# A nanobody interface on a glutathione binding-like protein

The target is a glutathione binding-like protein from Chamaesiphon sp. VAR_48_metabat_403, and the sequence shown may be just one domain of it. Its site is mostly helical, with adjoining loops, and mixes hydrophobic and charged side chains.

Target sequence: KLGDDGTLQDGYDLDRWMAFLTGDVHPAFCPFFMTARYSTDSSELTKQSIKEASYKLIDRVYQHLDRHLEGKDYVVGNRRTIADAYAFAMIRWGNSLPTGLVNYPNLDRFYHHWREDEGVKRAMEQQQIH

Starting nanobody, 118 residues: QVQLVESGGGLVQAGGSLRLSCAASGSLSSFAMMGWYRQAPGKERELVAAILIGIGLTYYADSVKGRFTISRDNAKNTVYLQMNSLKPEDTAVYYCAAFLYSSKRFYWGQGTQVTVSS

Structure prediction before any mutation:
């Protein structure tokens, strides 16, 4: 019974934000990175159309996340959770958009805050080696 | 129902090593994330290390400063935490955690005690 992390709300919020990041944000990037999977037509016109649709999908989920992160350093509560690492990865991909993170000031701030984290730096170094 | 079974905890002297294992009841590809949290007496549970399986990124808390390495064996549906250069402050119950895509929920193991004596 004892040993819970404090509040049921924090645990519920963690599940909810992880679901959003993994089920909405991550899939919004799939047509952006894996464009050929979304068409049997390999023409450049079709590829560009799919990629442009992906910008709309990404914008929708990024606006939701940007609003949430206003004034916050953490996705859930006031403590580090795995949601922060996942959000960082998803936001990092935003730098590959034509306008980067210009339209998402809270995502940009969150990204720059977390990129200086030693755990994140080490994870990026390890991934580069592989 | 997802089951996560931790093993590998125990008592070790400072400077020593332990390897924790977390065996999942199903394929690791079913999870968006697997990783390790720990909770020391009187402290809040903290994230230690994780694999973001869908994107191939690993994460480590500052407190483990290159001493811990997370890895996986897909054939055994198992994630490992190699803990080197252990310090007394690493003493905690270590919990395996996983986020399942289909249920959109975290699942937690029962925890394994790691005790580092000076």
């Amino acid at each position: 019974k004892l040993g819970d992390d404090g509040t049921l709300q924090d645990g519920y919020d963690l599940d909810r934000w992880m679901a959003f990041l993994t089920g909405d944000v991550h899939p919004a990037f799939c047509p952006f990175f894996m464009t050929a999977r979304y068409s049997t037509d390999s023409s450049e016109l079709t590829k560009q159309s799919i990629k442009e649709a992906s910008y709309k999908l990404i914008d929708r989920v990024y606006q939701h996340l940007d609003r949430h992160l206003e004034g916050k350093d953490y996705v859930v509560g006031n403590r580090r959770t795995i949601a922060d690492a996942y959000a960082f990865a998803m936001i990092r991909w935003g730098n590959s958009l034509p306008t980067g993170l210009v339209n998402y000031p809270n995502l940009d701030r969150f990204y720059h805050h977390w990129r200086e984290d030693e755990g994140v730096k080490r994870a990026m170094e390890q991934q580069q080696i592989h | 129902q997802v089951q996560l079974v931790e093993s590998g905890g125990g008592l070790v002297q400072a400077g020593g090593s332990l390897r924790l294992s977390c065996a999942a009841s199903g394929s690791l590809s079913s999870f968006a994330m697997m990783g390790w949290y720990r909770q020391a007496p009187g402290k809040e549970r903290e994230l230690v290390a994780a694999i973001l399986i869908g994107i191939g990124l690993t994460y480590y808390a500052d407190s483990v400063k290159g001493r811990f390495t997370i890895s996986r064996d897909n054939a055994k549906n198992t994630v490992y935490l190699q803990m080197n250069s252990l310090k007394p402050e690493d003493t905690a119950v270590y919990y395996c955690a996983a986020f399942l895509y289909s249920s959109k929920r975290f699942y937690w193991g029962q925890g394994t005690q790691v005790t580092v004596s000076s």

All structures and binding outcomes here are computer predictions, and none has been measured. Numbering runs sequentially along each chain and follows no antibody scheme. Every change is in the nanobody, and each variant is compared with the parent sequence, meaning the best design up to that point.

At the start, the nanobody's CDR3 loop lies along the target helix running from Leu14 to Thr22. CDR2 reaches toward target Tyr86 and Trp93, while framework, CDR1 and other loop residues gather around target Ile82.

## The CDR2 and CDR3 contact surfaces

Changing tyrosine 59 to leucine and arginine 105 to phenylalanine is predicted to be harmless but no improvement, so the parent sequence stays. Leu59 cannot make the tyrosine's hydrogen bond to target Arg80, but still rests against that residue and Ala85, and meets Trp114 in place of Val120. Arg105 only grazes target Asp15, and Phe105 finds no stable partner. Nonpolar contact at 59 may make up for the lost bond.

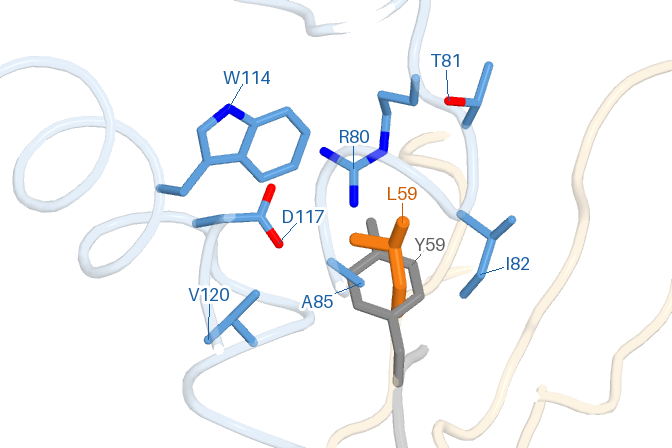
Tyrosine 59 to leucine near target Arg80, Ala85 and Trp114, with the old side chain gray, the new one orange and target residues blue. Each close-up shows one of several predicted models, with close polar atoms joined by dashes; the text counts only contacts that most of the models share.

With phenylalanine 99 changed to tyrosine and tyrosine 101 to histidine, predicted affinity decreases. Phe99 lies across target Met18, Ala19 and Thr22. Tyr99 keeps Met18 and forms hydrogen bonds to the backbone of Asp15 and Ala19, while His101 nearly loses Thr22. The new bonds apparently do not repay the reduced cover over Thr22.

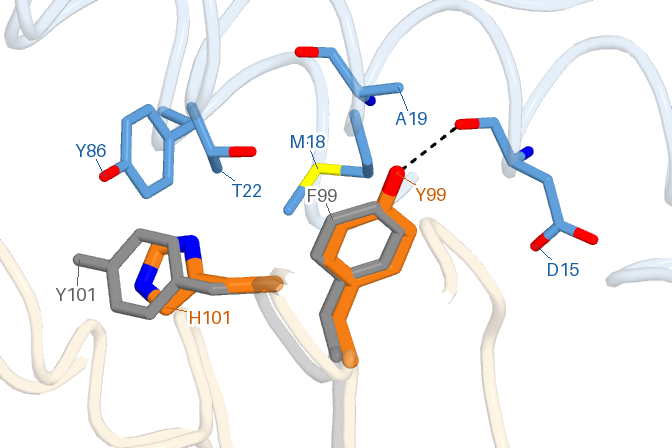
Phenylalanine 99 to tyrosine and tyrosine 101 to histidine, beside target Asp15, Met18, Ala19 and Thr22.

Leucine 57 to glycine, together with phenylalanine 99 to isoleucine, is predicted to impair binding severely. The variant has no reliable docked position, so only the old contacts offer clues. Glycine removes the side chain that meets target Ala123 and Gln127, and isoleucine replaces a flat ring against the helix with a smaller, branched group.

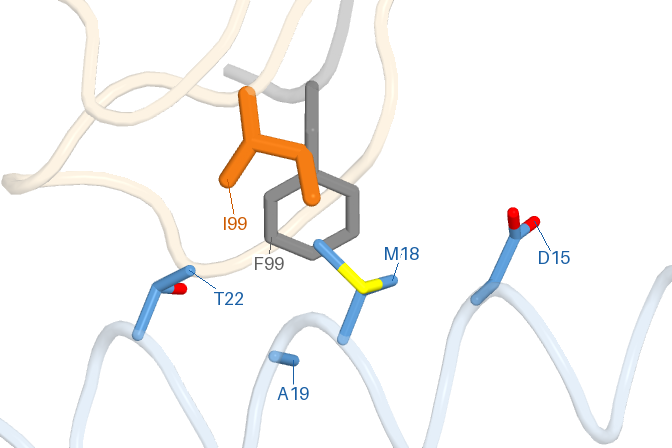
Phenylalanine 99 to isoleucine, with target Met18, Ala19 and Thr22.

The pairing of isoleucine 55 to threonine and phenylalanine 99 to tyrosine is predicted to be very harmful, and its placement is also uncertain. In the parent sequence, Ile55 sits among target His26, Met90 and Trp93. Threonine is smaller and more polar, which probably suits that largely hydrophobic patch poorly, though Tyr99 may share the blame.

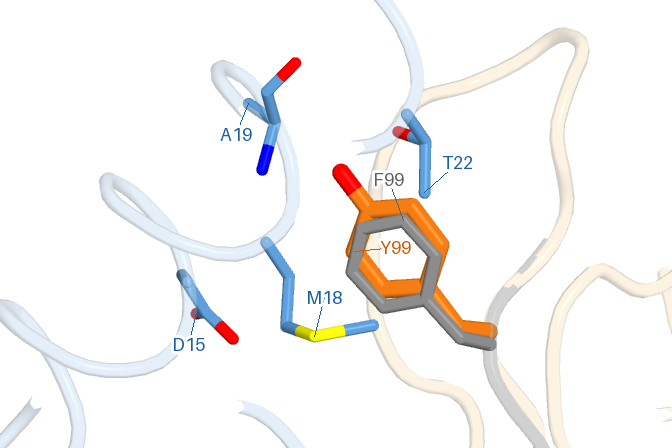
Phenylalanine 99 to tyrosine, next to target Asp15, Met18, Ala19 and Thr22.

Predicted affinity decreases when isoleucine 55 goes to histidine and glycine 56 to tyrosine. No dependable complex emerges. Histidine brings a polar ring to the patch by target Trp93, and tyrosine adds bulk where glycine only brushes target Gln127. Either could disturb the loop.

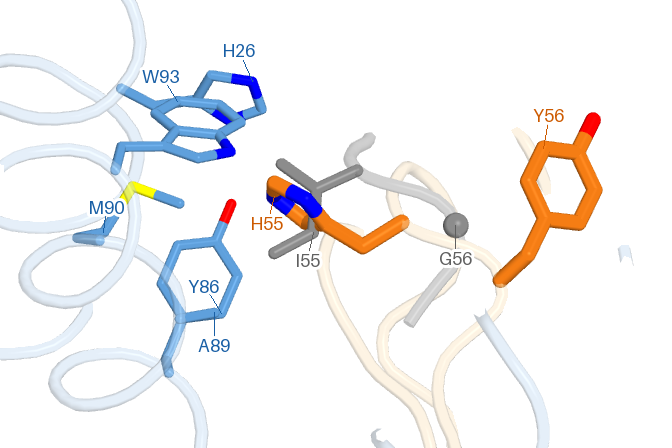
Isoleucine 55 to histidine and glycine 56 to tyrosine, near target His26, Met90 and Trp93.

## CDR2 and the surroundings of target Ile82

A variant combining methionine 33 to isoleucine, glycine 56 to leucine and leucine 57 to tyrosine is predicted to improve binding, and becomes the parent sequence. Ile33 retains the contact with target Ile82 and adds Tyr86. Tyr57 leaves target Ala123 and Gln127 for Ala85, Phe88 and Ala89, while Leu56 hardly engages Gln127. Around target Ile82, the nanobody's Tyr37 gains side-chain contact as Ala50 and Leu52 lose it, and Thr58 gives up a hydrogen bond to target Gln126. Better cover of the hydrophobic helix is a plausible explanation, but no single change can be credited.

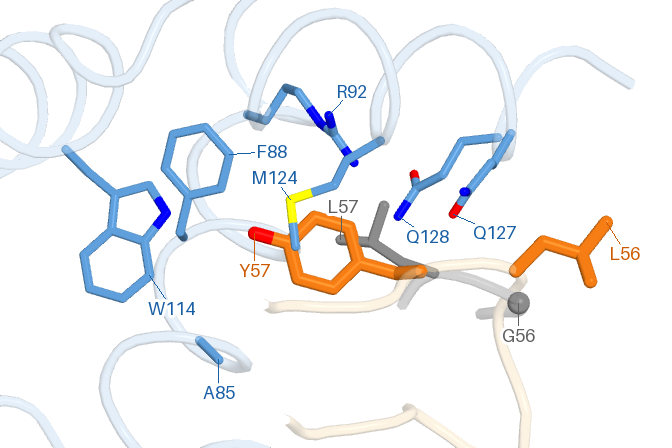
Leucine 57 to tyrosine and glycine 56 to leucine, with target Ala85, Phe88 and Gln127.

Changing leucine 56 back to glycine and alanine 97 to leucine is predicted to be helpful, and both changes are carried forward. Position 56 has little contact to lose. Ala97 scarcely reaches target Ile82, whereas the longer leucine settles against it, perhaps filling a gap. The nanobody's Ala50 regains Ile82, Tyr37 and Leu47 ease away from that side chain, and Tyr57 loses target Ala85.

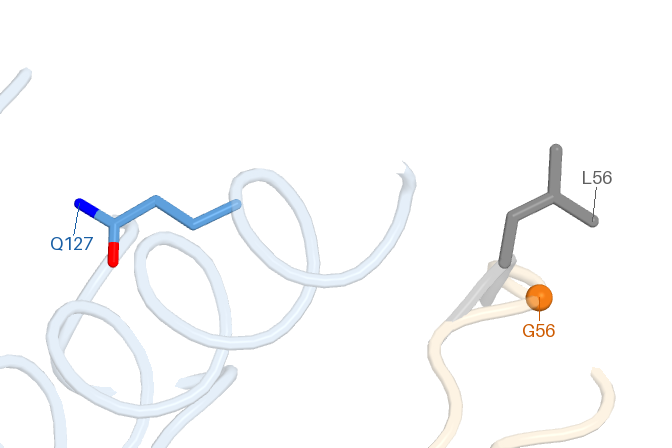
Leucine 56 to glycine, beside target Gln127.

Predicted affinity decreases sharply with isoleucine 33 to methionine, leucine 97 to phenylalanine and phenylalanine 106 to tyrosine. All three positions touch target Ile82 in the parent sequence, and Phe106 also covers Leu14, Asp15 and Met18. The variant cannot be placed with confidence. Larger side chains at 97 and 106 may crowd this shared space.

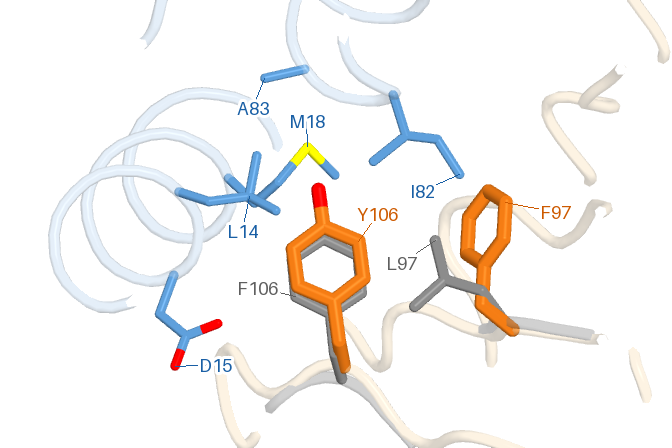
Phenylalanine 106 to tyrosine and leucine 97 to phenylalanine, overlaid on the parent's pose near target Leu14, Met18 and Ile82.

## CDR3 along the target helix and its CDR2 partners

Phenylalanine 99 to alanine with lysine 104 to valine is predicted to impair binding greatly, leaving no trustworthy pose. Alanine removes the ring that covers target Met18 and Thr22, and valine shortens the chain that reaches Ala19. Both changes likely strip contact from the same helix face.

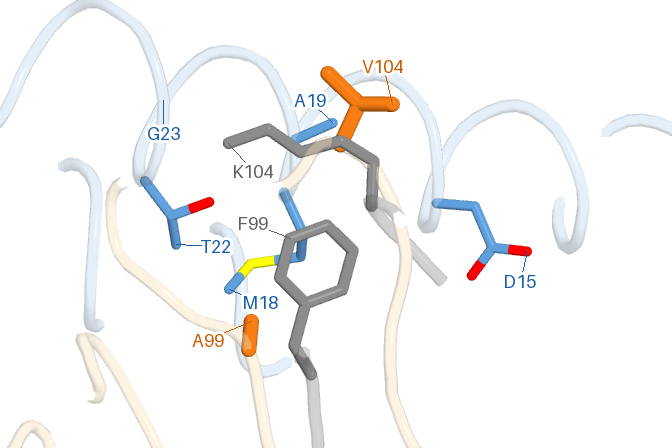
Phenylalanine 99 to alanine and lysine 104 to valine, opposite target Met18, Ala19 and Thr22.

Changing leucine 97 to valine and phenylalanine 99 to isoleucine is predicted to be highly harmful, again without a settled pose. Both positions stay hydrophobic, but become smaller and branch close to the backbone. Hydrophobicity alone therefore seems insufficient across target Ile82, Met18 and Thr22, and reach or shape probably matters too.

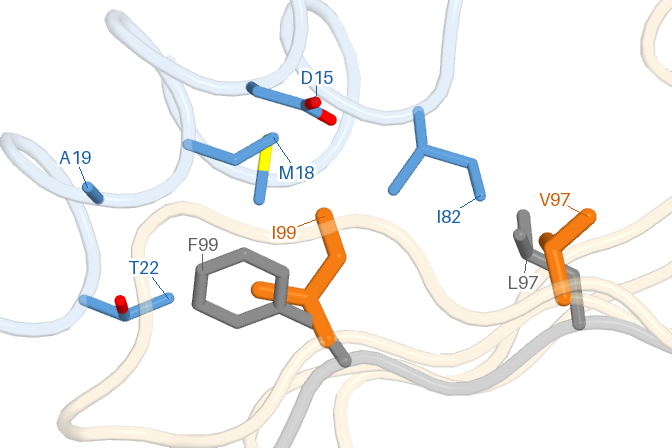
Phenylalanine 99 to isoleucine and leucine 97 to valine, with target Met18, Thr22 and Ile82.

For tyrosine 57 to lysine plus phenylalanine 106 to tryptophan, predicted affinity decreases steeply. Lys57 only skims target Ala89, where the tyrosine rests, and Gln127. Trp106 preserves contact with target Leu14, Met18 and Ile82 and hydrogen-bonds to Asp15. The visible loss is thus at 57, where a flexible, charged chain seems a poor substitute for a ring, although the tryptophan's bulk may also cost something.

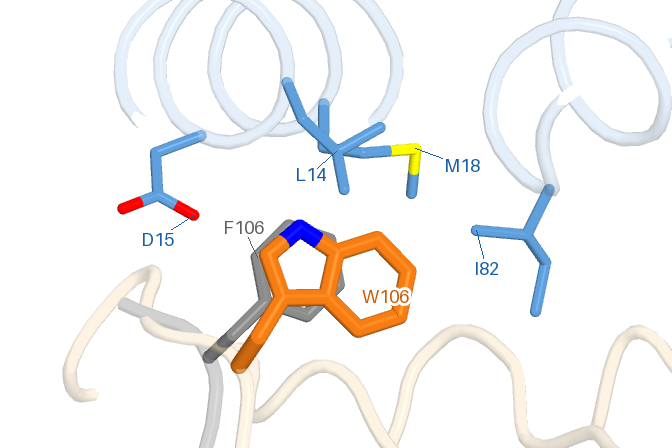
Phenylalanine 106 to tryptophan, among target Leu14, Asp15, Met18 and Ile82.

Leucine 52 to glutamine and tyrosine 101 to glutamine are together predicted to impair binding heavily. Gln52 stays against target Tyr86 and adds a hydrogen bond to the backbone of Ala85, but Gln101 loses its hold on Thr22. As with Tyr99 earlier, a new polar bond does not appear to offset lost nonpolar surface.

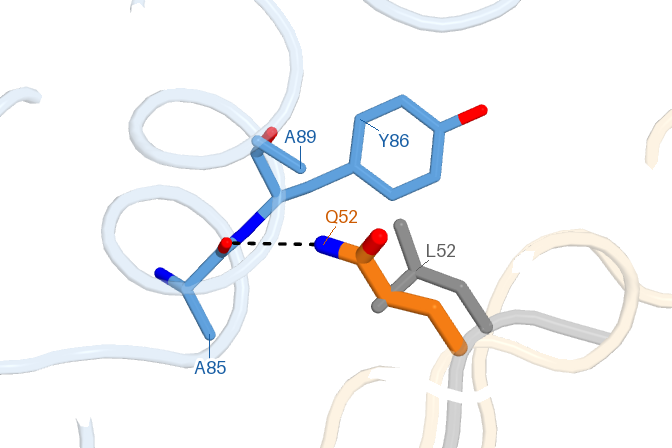
Leucine 52 to glutamine, by target Ala85, Tyr86 and Ala89.

Predicted affinity decreases greatly when leucine 97 becomes phenylalanine and phenylalanine 99 becomes histidine. Yet Phe97 still meets target Ile82, His99 still meets Met18 and Thr22, and Tyr57 even gains a hydrogen bond to target Arg92. The contacts do not explain this result. Burying a polar histidine or crowding position 97 are both possible causes.

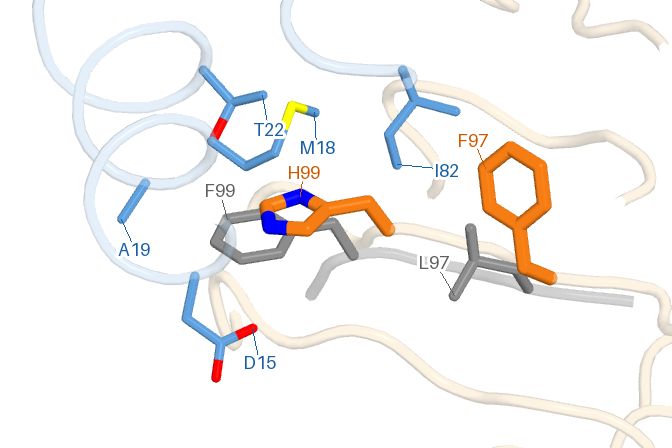
Leucine 97 to phenylalanine and phenylalanine 99 to histidine, near target Met18, Thr22 and Ile82.

## The flanks at target Trp93 and Leu14

Isoleucine 55 to leucine with phenylalanine 106 to valine is predicted to improve binding, and this variant becomes the parent sequence. Leu55 touches target His26 as well as Trp93, whereas Ile55 in the preceding design reaches only Trp93. Val106 gives up target Met18 and Ile82, but keeps Leu14 and makes a backbone hydrogen bond to Asp15. The nanobody's Arg105 now leans on Asp15, Leu47 replaces Ala50 against Ile82, and Tyr57 contacts and hydrogen-bonds to target Trp93. The smaller valine may let the loops seat better, though its effect cannot be separated from that of Leu55.

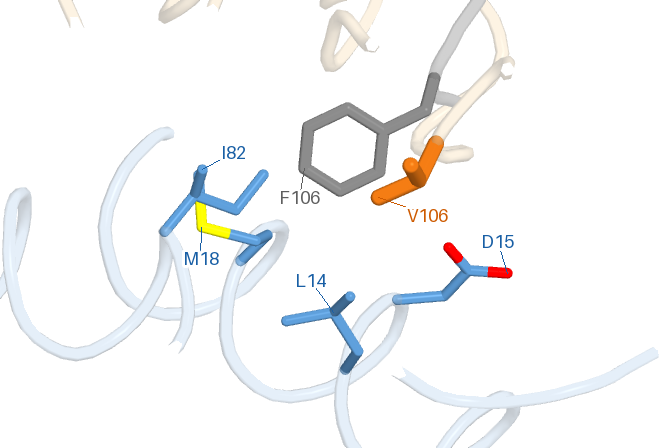
Phenylalanine 106 to valine, with target Leu14, Asp15, Met18 and Ile82.

Changing tyrosine 57 to tryptophan and leucine 97 to asparagine leaves predicted affinity about level, and neither change is kept. Trp57 loses target Ala89 and Trp93 and merely grazes Arg92. Asn97 remains against target Ile82, while the nanobody's Ile33 gains Met18 and Tyr37 gains Thr81 and Ile82 as Leu47 slips off Ile82. These adjustments may compensate. Asparagine is close to leucine in shape, suggesting that fit matters more than strict hydrophobicity at 97.

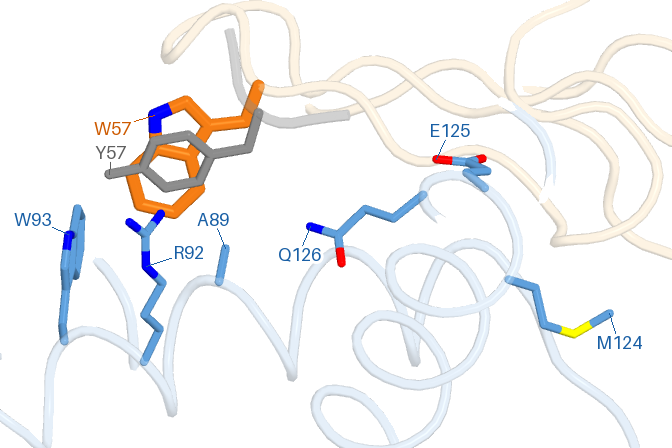
Tyrosine 57 to tryptophan, near target Ala89, Arg92 and Trp93.

Leucine 97 to tyrosine combined with phenylalanine 99 to glutamine is predicted to be severely harmful, and the complex has no convincing arrangement. The variant puts a large ring beside target Ile82 and removes the one over Met18, Ala19 and Thr22. Both changes resemble earlier unfavorable ones, so either could be responsible.

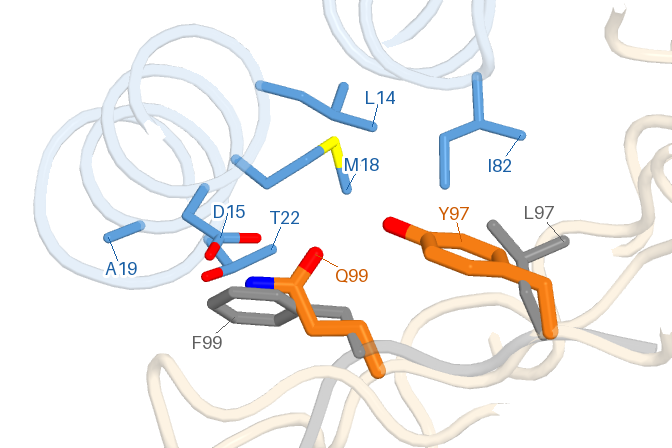
Leucine 97 to tyrosine and phenylalanine 99 to glutamine, facing target Met18, Ala19, Thr22 and Ile82.

With glycine 56 to leucine and tyrosine 59 to glycine, predicted affinity decreases. Leu56 picks up target Gln127, but Gly59 loses the hydrogen bond to Arg80 and the contacts with Ala85 and Trp114, retaining only a faint approach to Asp117. Tyr57 also loses its bond to target Trp93. Since leucine at 59 is tolerated in an earlier variant, side-chain bulk there probably matters more than the hydroxyl.

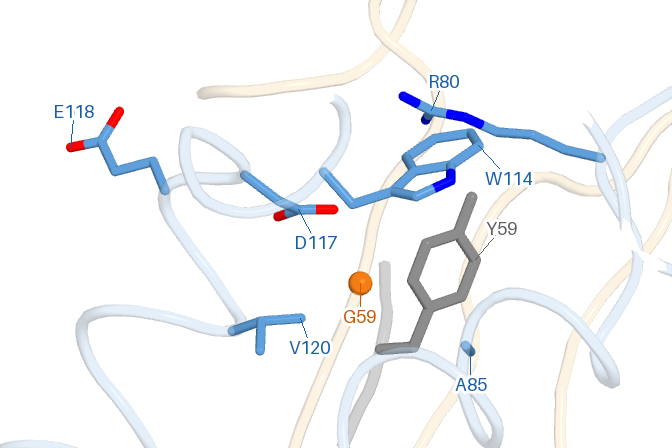
Tyrosine 59 to glycine, with target Arg80, Ala85, Trp114 and Asp117.

Returning tyrosine 57 to leucine and valine 106 to phenylalanine is predicted to impair binding. Leu57 turns to target Gln127, abandoning Ala89 and Trp93. Phe106 recovers target Met18 and Ile82, but its backbone bond to Asp15 is absent, and Arg105 loses Asp15 too. Broader contact at 106 does not rescue the pair, although either reversal could cause the decline.

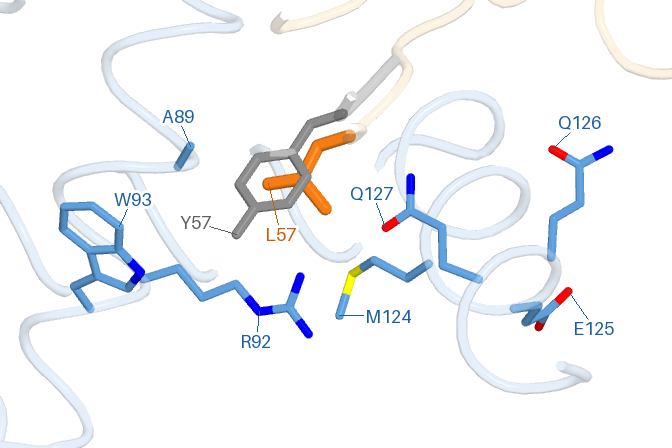
Tyrosine 57 to leucine, near target Ala89, Trp93 and Gln127.

## The interface as a whole

The best design is the variant that introduces Leu55 and Val106, and it also carries Ile33, Tyr57 and Leu97. Its predicted binding is far better than that of the starting nanobody, and its modelled interface is confident.

Final sequence: QVQLVESGGGLVQAGGSLRLSCAASGSLSSFAIMGWYRQAPGKERELVAAILIGLGYTYYADSVKGRFTISRDNAKNTVYLQMNSLKPEDTAVYYCLAFLYSSKRVYWGQGTQVTVSS

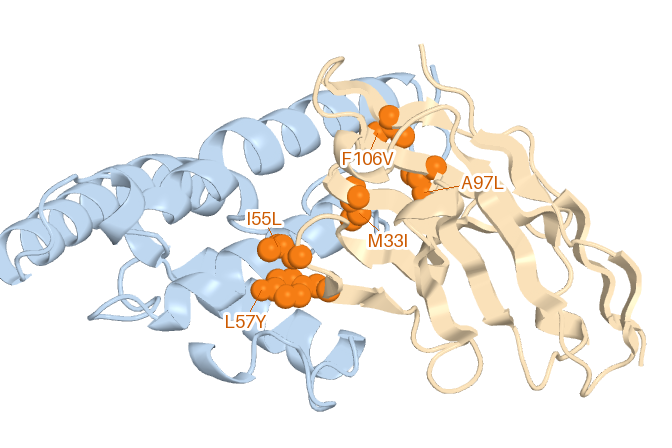
The whole final complex, with the target pale blue, the nanobody pale orange and side chains that differ from the start as orange spheres.

The predictions favor a well-fitted, mostly nonpolar surface spanning the target's helices. Over target Met18, Ala19 and Thr22, they favor phenylalanine at nanobody position 99, supported by Tyr101 and Lys104. Every variant replacing Phe99 has lower predicted affinity, though each carries another change. Around target Ile82, medium-sized side chains such as Ile33, Leu47 and Leu97 are preferred, and Leu52 covers neighboring Tyr86.

On the flanks, the predictions favor leucine at 55 against target His26 and Trp93, and tyrosine at 57 against Ala89 and Trp93, although tryptophan at 57 is tolerated alongside Asn97. Position 59 appears to need a substantial side chain near target Ala85 and Trp114. Valine suffices at 106 beside target Leu14, with its backbone bonded to Asp15, and 56 can stay glycine.

The changes to avoid, judging from these combined variants, are aromatic rings at 97, enlargement at 106, polar residues at 55, lysine at 57 and glycine at 57 or 59. Trading nonpolar cover for an extra hydrogen bond is also disfavored on this site.